# Designing a minibinder for a Bacillota acyltransferase

The target is an acyltransferase from Bacillota, or possibly one domain of it.

Target sequence: MRIGFSDVGTIDVREKKTIWDNQGEIVLNGTIDIGAGSRISNKGHLVFGNNVHFTANADIICHKKIEFGEENLISWDCLFMDTDFHKVYSIKNLEKQLNEPKPIYIGKNVWIGCRCTILKGSSIEGESIVAAGTTISKKYMDRNIIIGSNNKILKQQITWRF

Starting binder sequence: GYHITLPSRGDVLLLLPGGFRVEIDVRPADEDDDDRFLVDVRVRNRRRDIDDRQRKTIRNGETLEVPLDDDVPPLNIRVLRR

Co-folded model of the target and the binder:
């Protein structure tokens, strides 16, 4: 496992401390690069496939389950969060929490552009791209797509290379 | 046990199960030397009464073994020049 390396010229490796906070289970199914300034907080089940690369300043907050498939490129300043931290209740039923943690699944061969936010319950099937600056909050069942803002599929039948 | 590889300059905090807090700082041993690195490691665990600090100079690609406790696998730190 590599921690704290940077391939981005605008990142100062000493400006932001890299933090690995694991209080749950982390599974490493091969090589992972966690770039400089990245912060992992795991209390749940966090899984990394082979050849997963976080360029820099990735924030991963796992309370339930986050899984990354093989051959993923995650660009800088991305946030993965399977929880909202604070509980939300309906005023009509104060005993029922509305926002339980929900798993995140990232398929094989996914390129996530810089400054993306991947929220609880999100799923990306694989062979796909998330455009820079996108927030994902739902399940995408298609392969070979580009996903953009407002939960839009911007292109279909695409491929990308490392 | 953990096996981690760090760059020639790095500041890493590991918070591990069982109450372990490990702070690691890596920097060149000398401003003019790109093959030797000063690795400063502090292992703390309040419940086990552990506060251990070591400072070692290692060469590029060399591994430093850092004990956590007798019943816990050690941490292995390698530095690679980038």
């Amino acid at each position: 496992m590599r921690i704290g390396f940077s391939d981005v010229g605008t990142i100062d490796v000493r400006e932001k401390k890299t933090i690995w906070d694991n209080q749950g289970e982390i599974v490493l199914n091969g090589t992972i690069d966690i770039g400089a300034g990245s912060r992992i907080s795991n209390k749940g089940h966090l899984v990394f496939g082979n050849n997963v690369h976080f360029t820099a300043n990735a924030d991963i907050i796992c309370h339930k389950k986050i899984e990354f498939g093989e051959e993923n490129l995650i660009s800088w300043d991305c946030l993965f969060m399977d929880t909202d931290f604070h509980k939300v209740y309906s005023i009509k039923n104060l005993e029922k929490q509305l926002n339980e943690p929900k798993p995140i699944y990232i398929g094989k061969n996914v390129w996530i552009g810089c400054r993306c936010t991947i929220l609880k319950g999100s799923s990306i099937e694989g062979e796909s791209i998330v455009a820079a600056g996108t927030t994902i909050s739902k399940k995408y069942m298609d392969r070979n797509i580009i996903i953009g803002s407002n939960n839009k599929i911007l292109k279909q039948q695409i491929t990308w290379r490392f | 046990g953990y096996h981690i590889t760090l760059p020639s300059r790095g500041d890493v905090l590991l918070l591990l199960p069982g109450g372990f807090r490990v702070e690691i700082d890596v920097r060149p041993a000398d401003e003019d030397d790109d093959d030797r690195f000063l690795v400063d490691v502090r292992v703390r665990n309040r419940r086990r009464d552990i506060d251990d600090r070591q400072r070692k100079t290692i060469r590029n690609g060399e591994t430093l073994e850092v004990p956590l406790d007798d019943d816990v696998p050690p941490l292995n730190i390698r530095v690679l020049r980038r």

Every structure here is computed, and every binding outcome is inferred from those models rather than measured.

## The binder's tail and fifth strand

Q: Binder R82 rests on target F5, hydrogen-bonds to the S6 backbone, forms a salt bridge with D7 and lies near R2. Does R to Q at position 82 make a better predicted binder?

A: Yes, it does. Q82 keeps the F5 and S6 contacts but loses the salt bridge, so relief from repulsion by target R2 may outweigh that loss. This design becomes the reference, the best so far, on which new designs are built and against which they are judged.

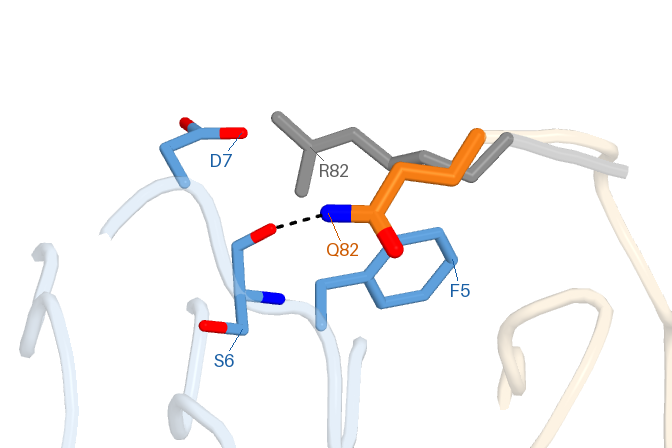
R to Q at position 82, with the old side chain gray, the new one orange, and target F5, S6 and D7 blue. Each close-up shows one of several predicted models, with close polar atoms joined by dashes; the text goes by what most predictions agree on, which may be fewer bonds.

Q: Binder D49, in the fifth strand, has no lasting contact with the target. With D to N at position 49, is predicted binding tightened or loosened?

A: Seemingly neither. N49 does not engage the target either, which probably explains why losing the charge matters little. The reference keeps D49.

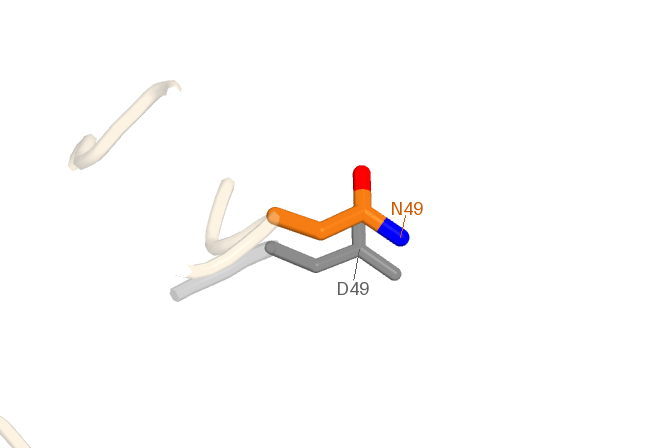
D to N at position 49, with no target residue near enough to draw.

## The strands that pair with the target

Q: Binder H3 makes a backbone hydrogen bond with target M1, while binder L13 pairs with the backbone of target T18 and W20 and lies against K17 and I19. Might H to L at position 3, with L to F at position 13, weaken predicted binding?

A: Yes, it is predicted to be far weaker, and neither mutation is kept. The binder has no reliable placement on the target, so new contacts cannot be read. A rigid ring may fit poorly beside target I19, but either mutation could be responsible.

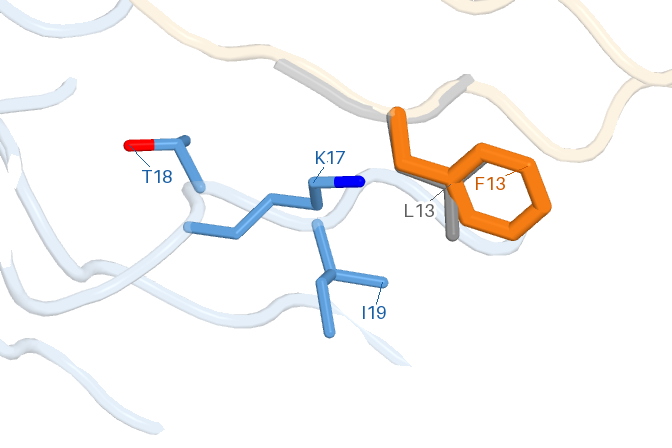
L to F at position 13, with target K17, T18 and I19.

Q: Binder L16 and P17, where the second strand runs into a loop, only graze target N22 and Q23, with L16 also brushing W20. Do L to D at position 16 and P to L at position 17 make a better predicted binder?

A: No, a far worse one, and the reference stands. The modelled complex is uncertain. Aspartate suits strands poorly and proline stiffens loops, so the harm may lie in the binder's own shape.

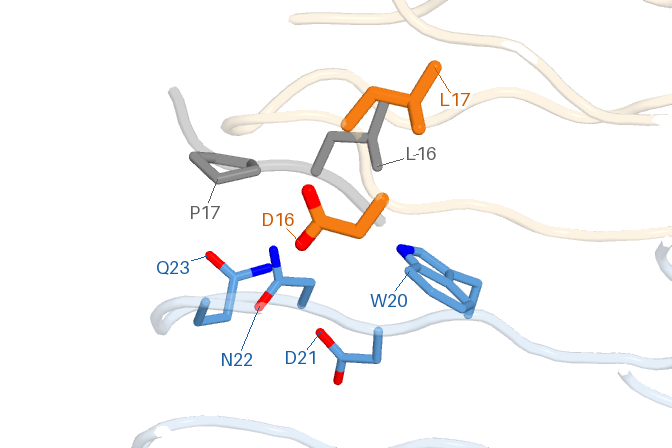
L to D at position 16 and P to L at position 17, overlaid on the earlier pose beside target W20, D21, N22 and Q23.

Q: Binder P7 sits against target G4 and F5, and binder L13 against target K17 and I19. With P to L at position 7 and L to R at position 13, is predicted binding tightened or loosened?

A: Greatly loosened, by the look of it, so both are dropped. No dependable binding arrangement emerges. Arginine would bring positive charge near target K17, and leucine may not reproduce proline's fit, but the two effects cannot be separated.

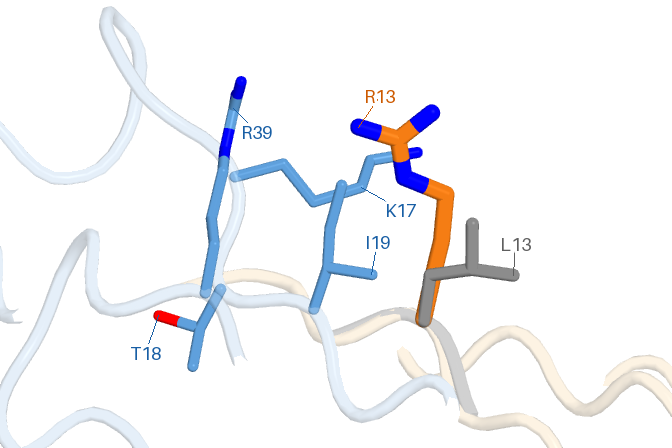
L to R at position 13, overlaid on the earlier pose beside target K17, T18, I19 and R39.

Q: Binder D11 forms a salt bridge with target K17 and pairs with the T18 backbone, while binder L14 leans on target W20. Would D to E at position 11 and L to E at position 14 give a weaker predicted binder?

A: Yes, a much weaker one in the prediction, and the reference is unchanged. Where this design would sit is unclear. Placing a charge against the tryptophan ring seems the harsher change, although lengthening the acid at position 11 could contribute.

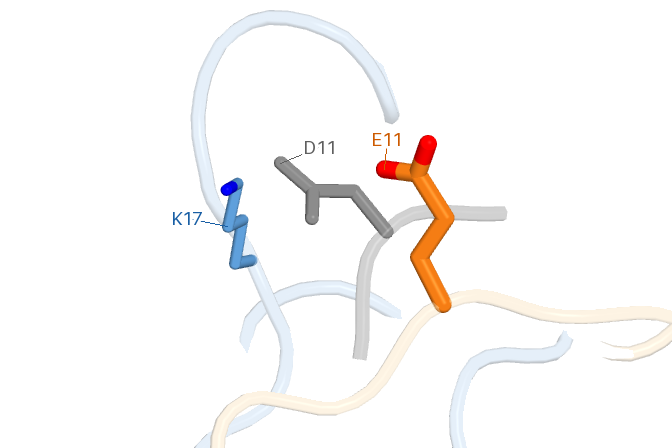
D to E at position 11, with target K17.

Q: Binder L6, in the first strand, nestles against target I3. Does L to N at position 6 make a better predicted binder?

A: No, a far worse one, and it is discarded. This mutation alone leaves the binder without a convincing docked position. Asparagine is close to leucine in size but polar, suggesting that this site needs a hydrophobic side chain, either to cover target I3 or to support the binder's fold.

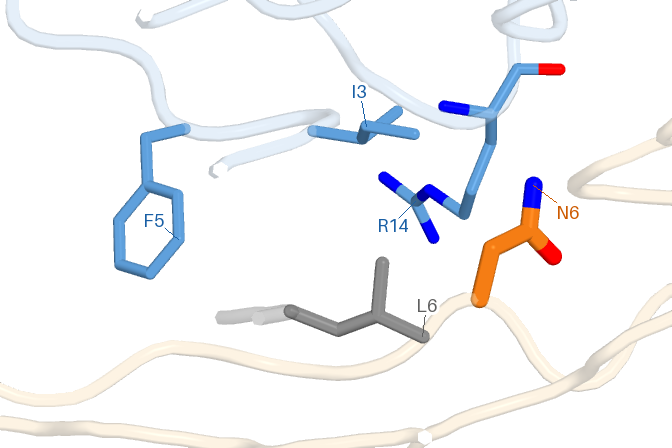
L to N at position 6, overlaid on the earlier pose beside target I3, F5 and R14.

Q: Binder L14 contacts target W20, and binder L15 lies on target D21 while pairing with the backbone of W20 and N22. With L to R at position 14 and L to E at position 15, is modelled binding tightened or loosened?

A: Sharply loosened, it appears, and both leucines stay. The model cannot place this design with confidence. Glutamate could repel target D21, and both mutations remove hydrophobic surface, so the blame may be shared.

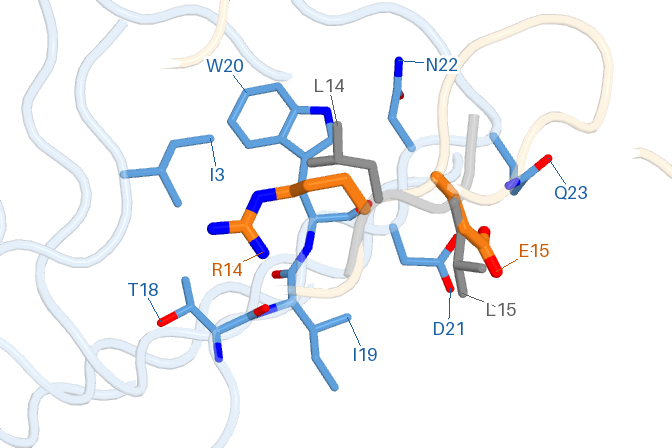
L to R at position 14 and L to E at position 15, overlaid on the earlier pose beside target I3 and T18 through Q23.

Q: Binder V12 touches target I3, and its neighbour L13 covers target K17 and I19. Might V to F at position 12 and L to Q at position 13 weaken predicted binding?

A: Yes, the expected binding is far weaker, and neither is carried forward. There is no trustworthy complex to inspect. Phenylalanine may crowd target I3, glutamine may be too polar for I19, or both.

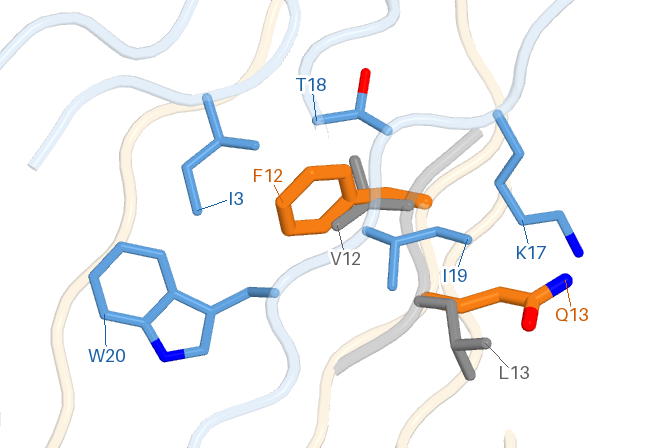
V to F at position 12 and L to Q at position 13, overlaid on the earlier pose beside target I3 and K17 through W20.

Q: Binder L6 meets target I3, whereas binder I58 makes no regular target contact. Do L to V at position 6 and I to V at position 58 make a better predicted binder?

A: Yes, they do, and both enter the reference. V6 only skims target I3 and F5, and V58 remains out of contact. Binder I4 gains packing with target M1, and binder Q82 with target S6, while the salt bridge from binder D11 to target K17 disappears. Valine is hydrophobic and favors strands, so it may help the first strand settle, but neither mutation can be credited alone.

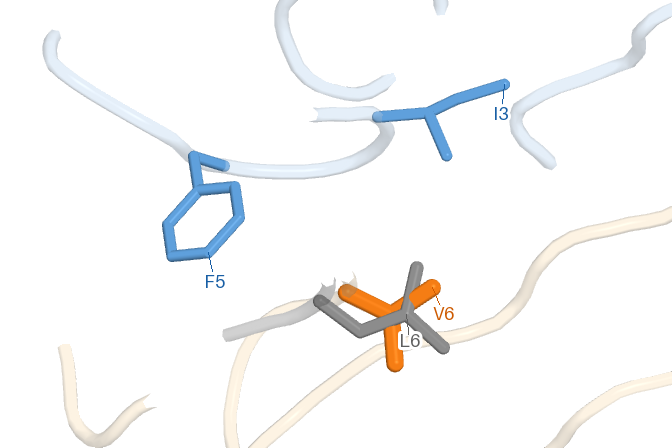
L to V at position 6, with target I3 and F5.

## The second strand and its surroundings

Q: Binder L15 lies on target D21 and hydrogen-bonds through its backbone to W20, N22 and Q23, while binder Q82 engages target F5 and S6. With L to G at position 15 and Q to R at position 82, is predicted binding tightened or loosened?

A: Loosened a great deal, by the look of it, and the reference holds. G15 keeps only the backbone pairing with target W20 and N22, and R82 scarcely reaches target F5. Arginine already fared worse than glutamine here, and losing the leucine's packing probably adds to the cost.

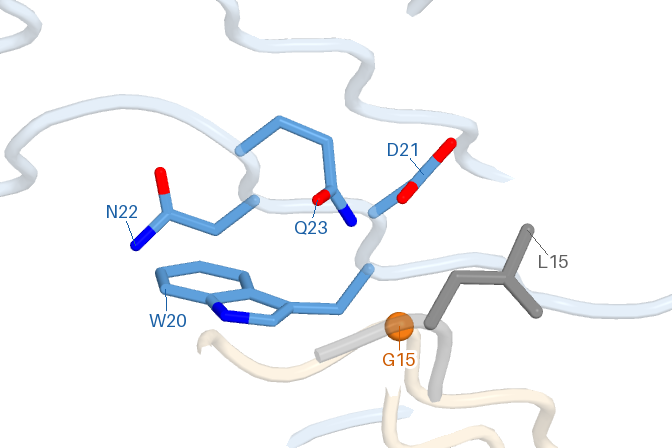
L to G at position 15, with target W20, D21, N22 and Q23.

Q: Binder V12 rests on target I3, and binder P17 on target N22. Would V to S at position 12 and P to H at position 17 give a weaker predicted binder?

A: Yes, far weaker as modelled, so the pair is set aside. S12 makes only glancing contact with target I3, K17 and T18. H17 hydrogen-bonds to target N22 and the G24 backbone, but binder I4 loses target M1 and binder L15 loses its bond to target Q23. Reduced hydrophobic cover of I3 is a plausible cause, though this design does not isolate it.

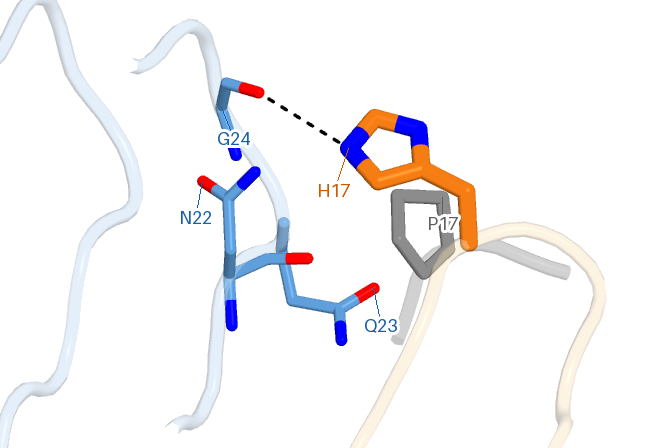
P to H at position 17, with target N22, Q23 and G24.

Q: Binder L13 presses against target I19, and binder R27, in the third strand, lies near the similarly charged target R14. Do L to G at position 13 and R to M at position 27 make a better predicted binder?

A: No, a much worse one, and neither is retained. G13 preserves the backbone pairing with target T18 and W20 but loses I19. M27 brushes target R14 without repelling it, and binder D11 regains its salt bridge. Since those charge changes look helpful, glycine's flexibility and missing side chain are the likelier problem.

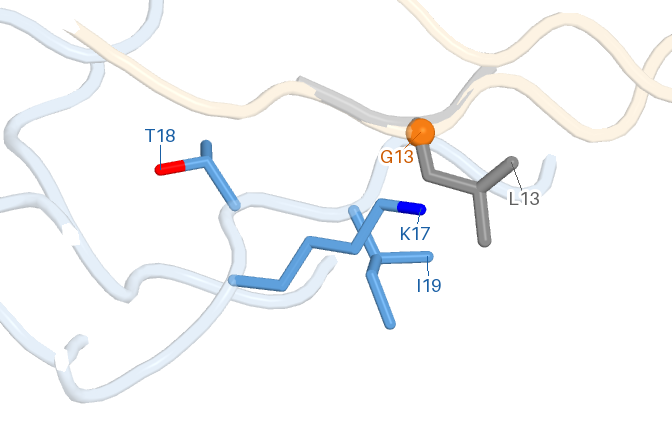
L to G at position 13, with target K17, T18 and I19.

## Along the paired strands and their ends

Q: In the current reference, binder Y2 has no consistent target contact and H3 just grazes target M1. With Y to M at position 2 and H to N at position 3, is predicted binding tightened or loosened?

A: Tightened, by the look of it, and this becomes the reference. Binder M2 settles on target W20, while N3 still only grazes target M1. Flexible methionine may fit the ring better than tyrosine, which touched it in the starting design, although N3 could also contribute.

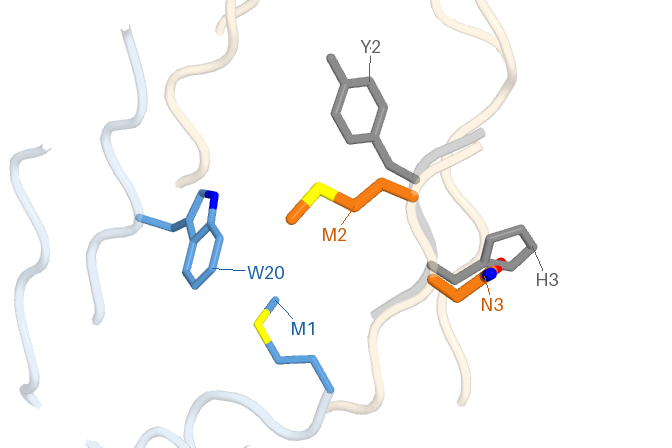
Y to M at position 2 and H to N at position 3, with target M1 and W20.

Q: Binder L13 covers target I19, while binder L16 lightly touches target W20, N22 and Q23. Might L to H at position 13 and L to A at position 16 weaken predicted binding?

A: Yes, it is computed to be far weaker, and both are rejected. No clear binding mode remains. Histidine may be too polar for target I19, and alanine may remove packing that steadies the strand.

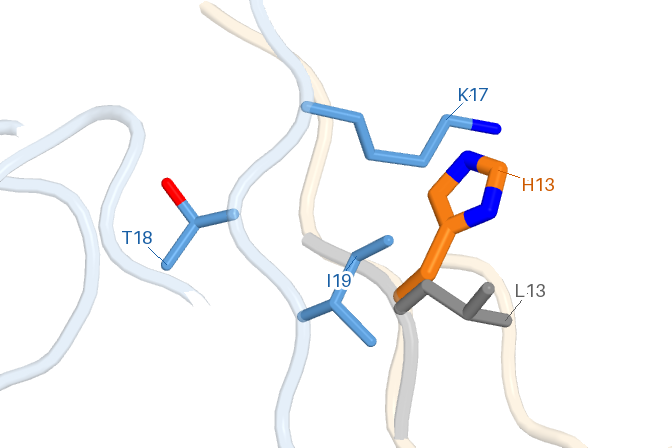
L to H at position 13, overlaid on the earlier pose beside target K17, T18 and I19.

Q: Binder M2 lies on target W20, and binder G10 is in faint contact with target R14. Do M to S at position 2 and G to R at position 10 make a better predicted binder?

A: No, a far worse one, so the reference stays. S2 loses target W20, while R10 hydrogen-bonds to the target's G4 backbone and leans on V13. These gains may not repay the lost hydrophobic contact, or the start of the strand may need glycine's backbone freedom.

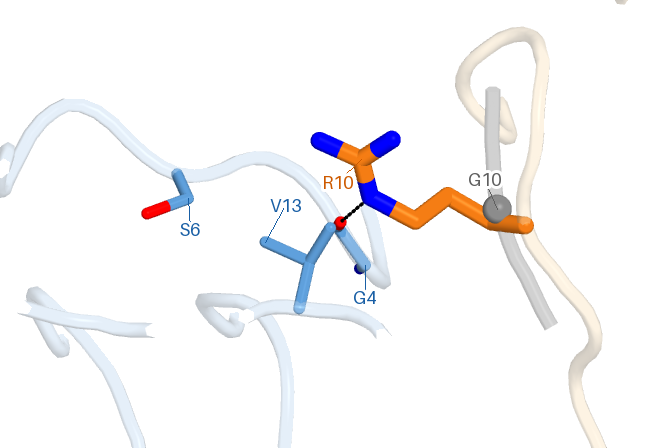
G to R at position 10, with target G4, S6 and V13.

## The rim of the interface

Q: Binder P17 sits against target N22. With P to H at position 17 alone, is predicted binding tightened or loosened?

A: Seemingly neither, and proline stays. H17 contacts target Q23 and G24 and hydrogen-bonds to the G24 backbone, while binder R9 picks up target V13. The exchange appears even. This points to S12 as the main liability when the two were combined, although the reference has since changed.

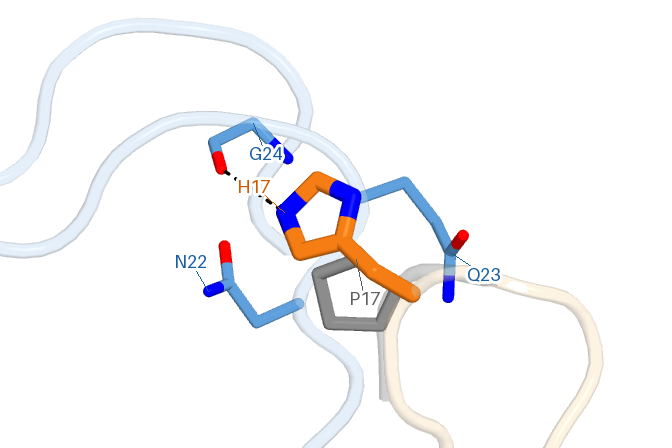
P to H at position 17, with target N22, Q23 and G24.

Q: Binder L80, in the seventh strand, rests on target F5. Would L to W at position 80 give a weaker predicted binder?

A: Not weaker, just about equivalent in the prediction, so leucine is kept. W80 also rests on F5, and binder D11 recovers its salt bridge with target K17. Leucine apparently supplies enough hydrophobic surface already.

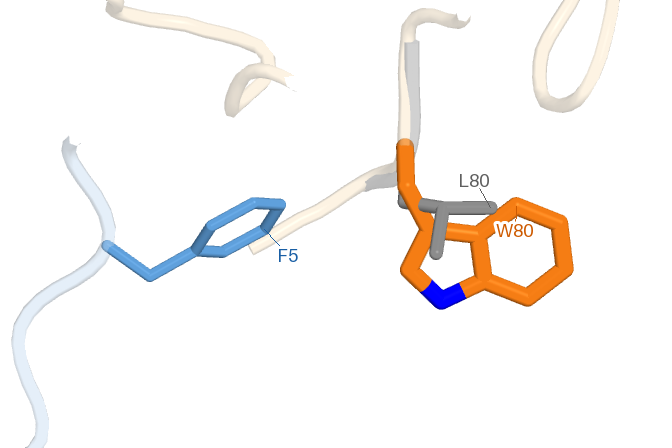
L to W at position 80, with target F5.

## The whole interface

The best design carries Y to M at position 2, H to N at position 3, L to V at position 6, I to V at position 58 and R to Q at position 82. It is predicted to bind far better than the start, and its interface is modelled with confidence.

Best binder sequence: GMNITVPSRGDVLLLLPGGFRVEIDVRPADEDDDDRFLVDVRVRNRRRDIDDRQRKTVRNGETLEVPLDDDVPPLNIRVLRQ

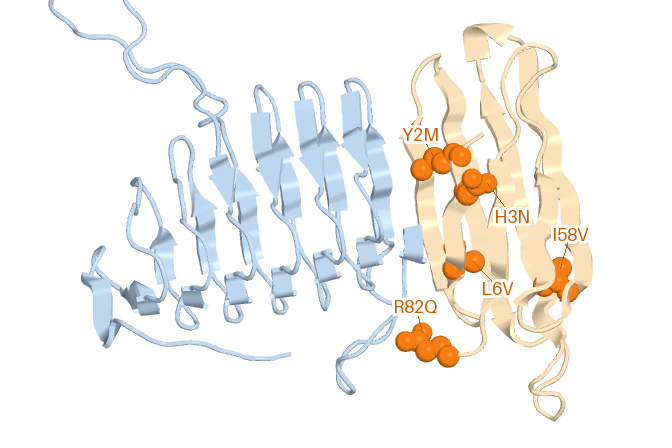
The whole complex, with the target pale blue, the binder pale orange and side chains that differ from the start as orange spheres.

The predictions favor a binder that pairs backbone to backbone with two target strands: binder T5 with target M1 and I3, and binder D11, L13 and L15 with target T18, W20 and N22. Nonpolar side chains surround this pairing. Binder I4 and V12 cover target I3, binder M2 and L14 meet target W20, and binder L13 and L15 lie on target I19 and D21, respectively. Binder T5, P7 and L80 gather around target F5.

At binder position 6, the models favor a modest hydrophobic residue over a polar one. At position 82, near target R2, they prefer neutral glutamine to arginine. Histidine at 17, asparagine at 49 and tryptophan at 80 are tolerated without clear gain. Binder D25 forms a salt bridge with target R14, but its value is untested, and other salt bridges are a poor guide to the outcomes.

The predictions argue against putting charged, polar or aromatic residues, or glycine, into binder positions 12 to 15. Every design that alters this stretch fares far worse, though each carries two mutations, so the evidence is stronger for the stretch than for any one position. They favor keeping it aliphatic, with its backbone paired to the target.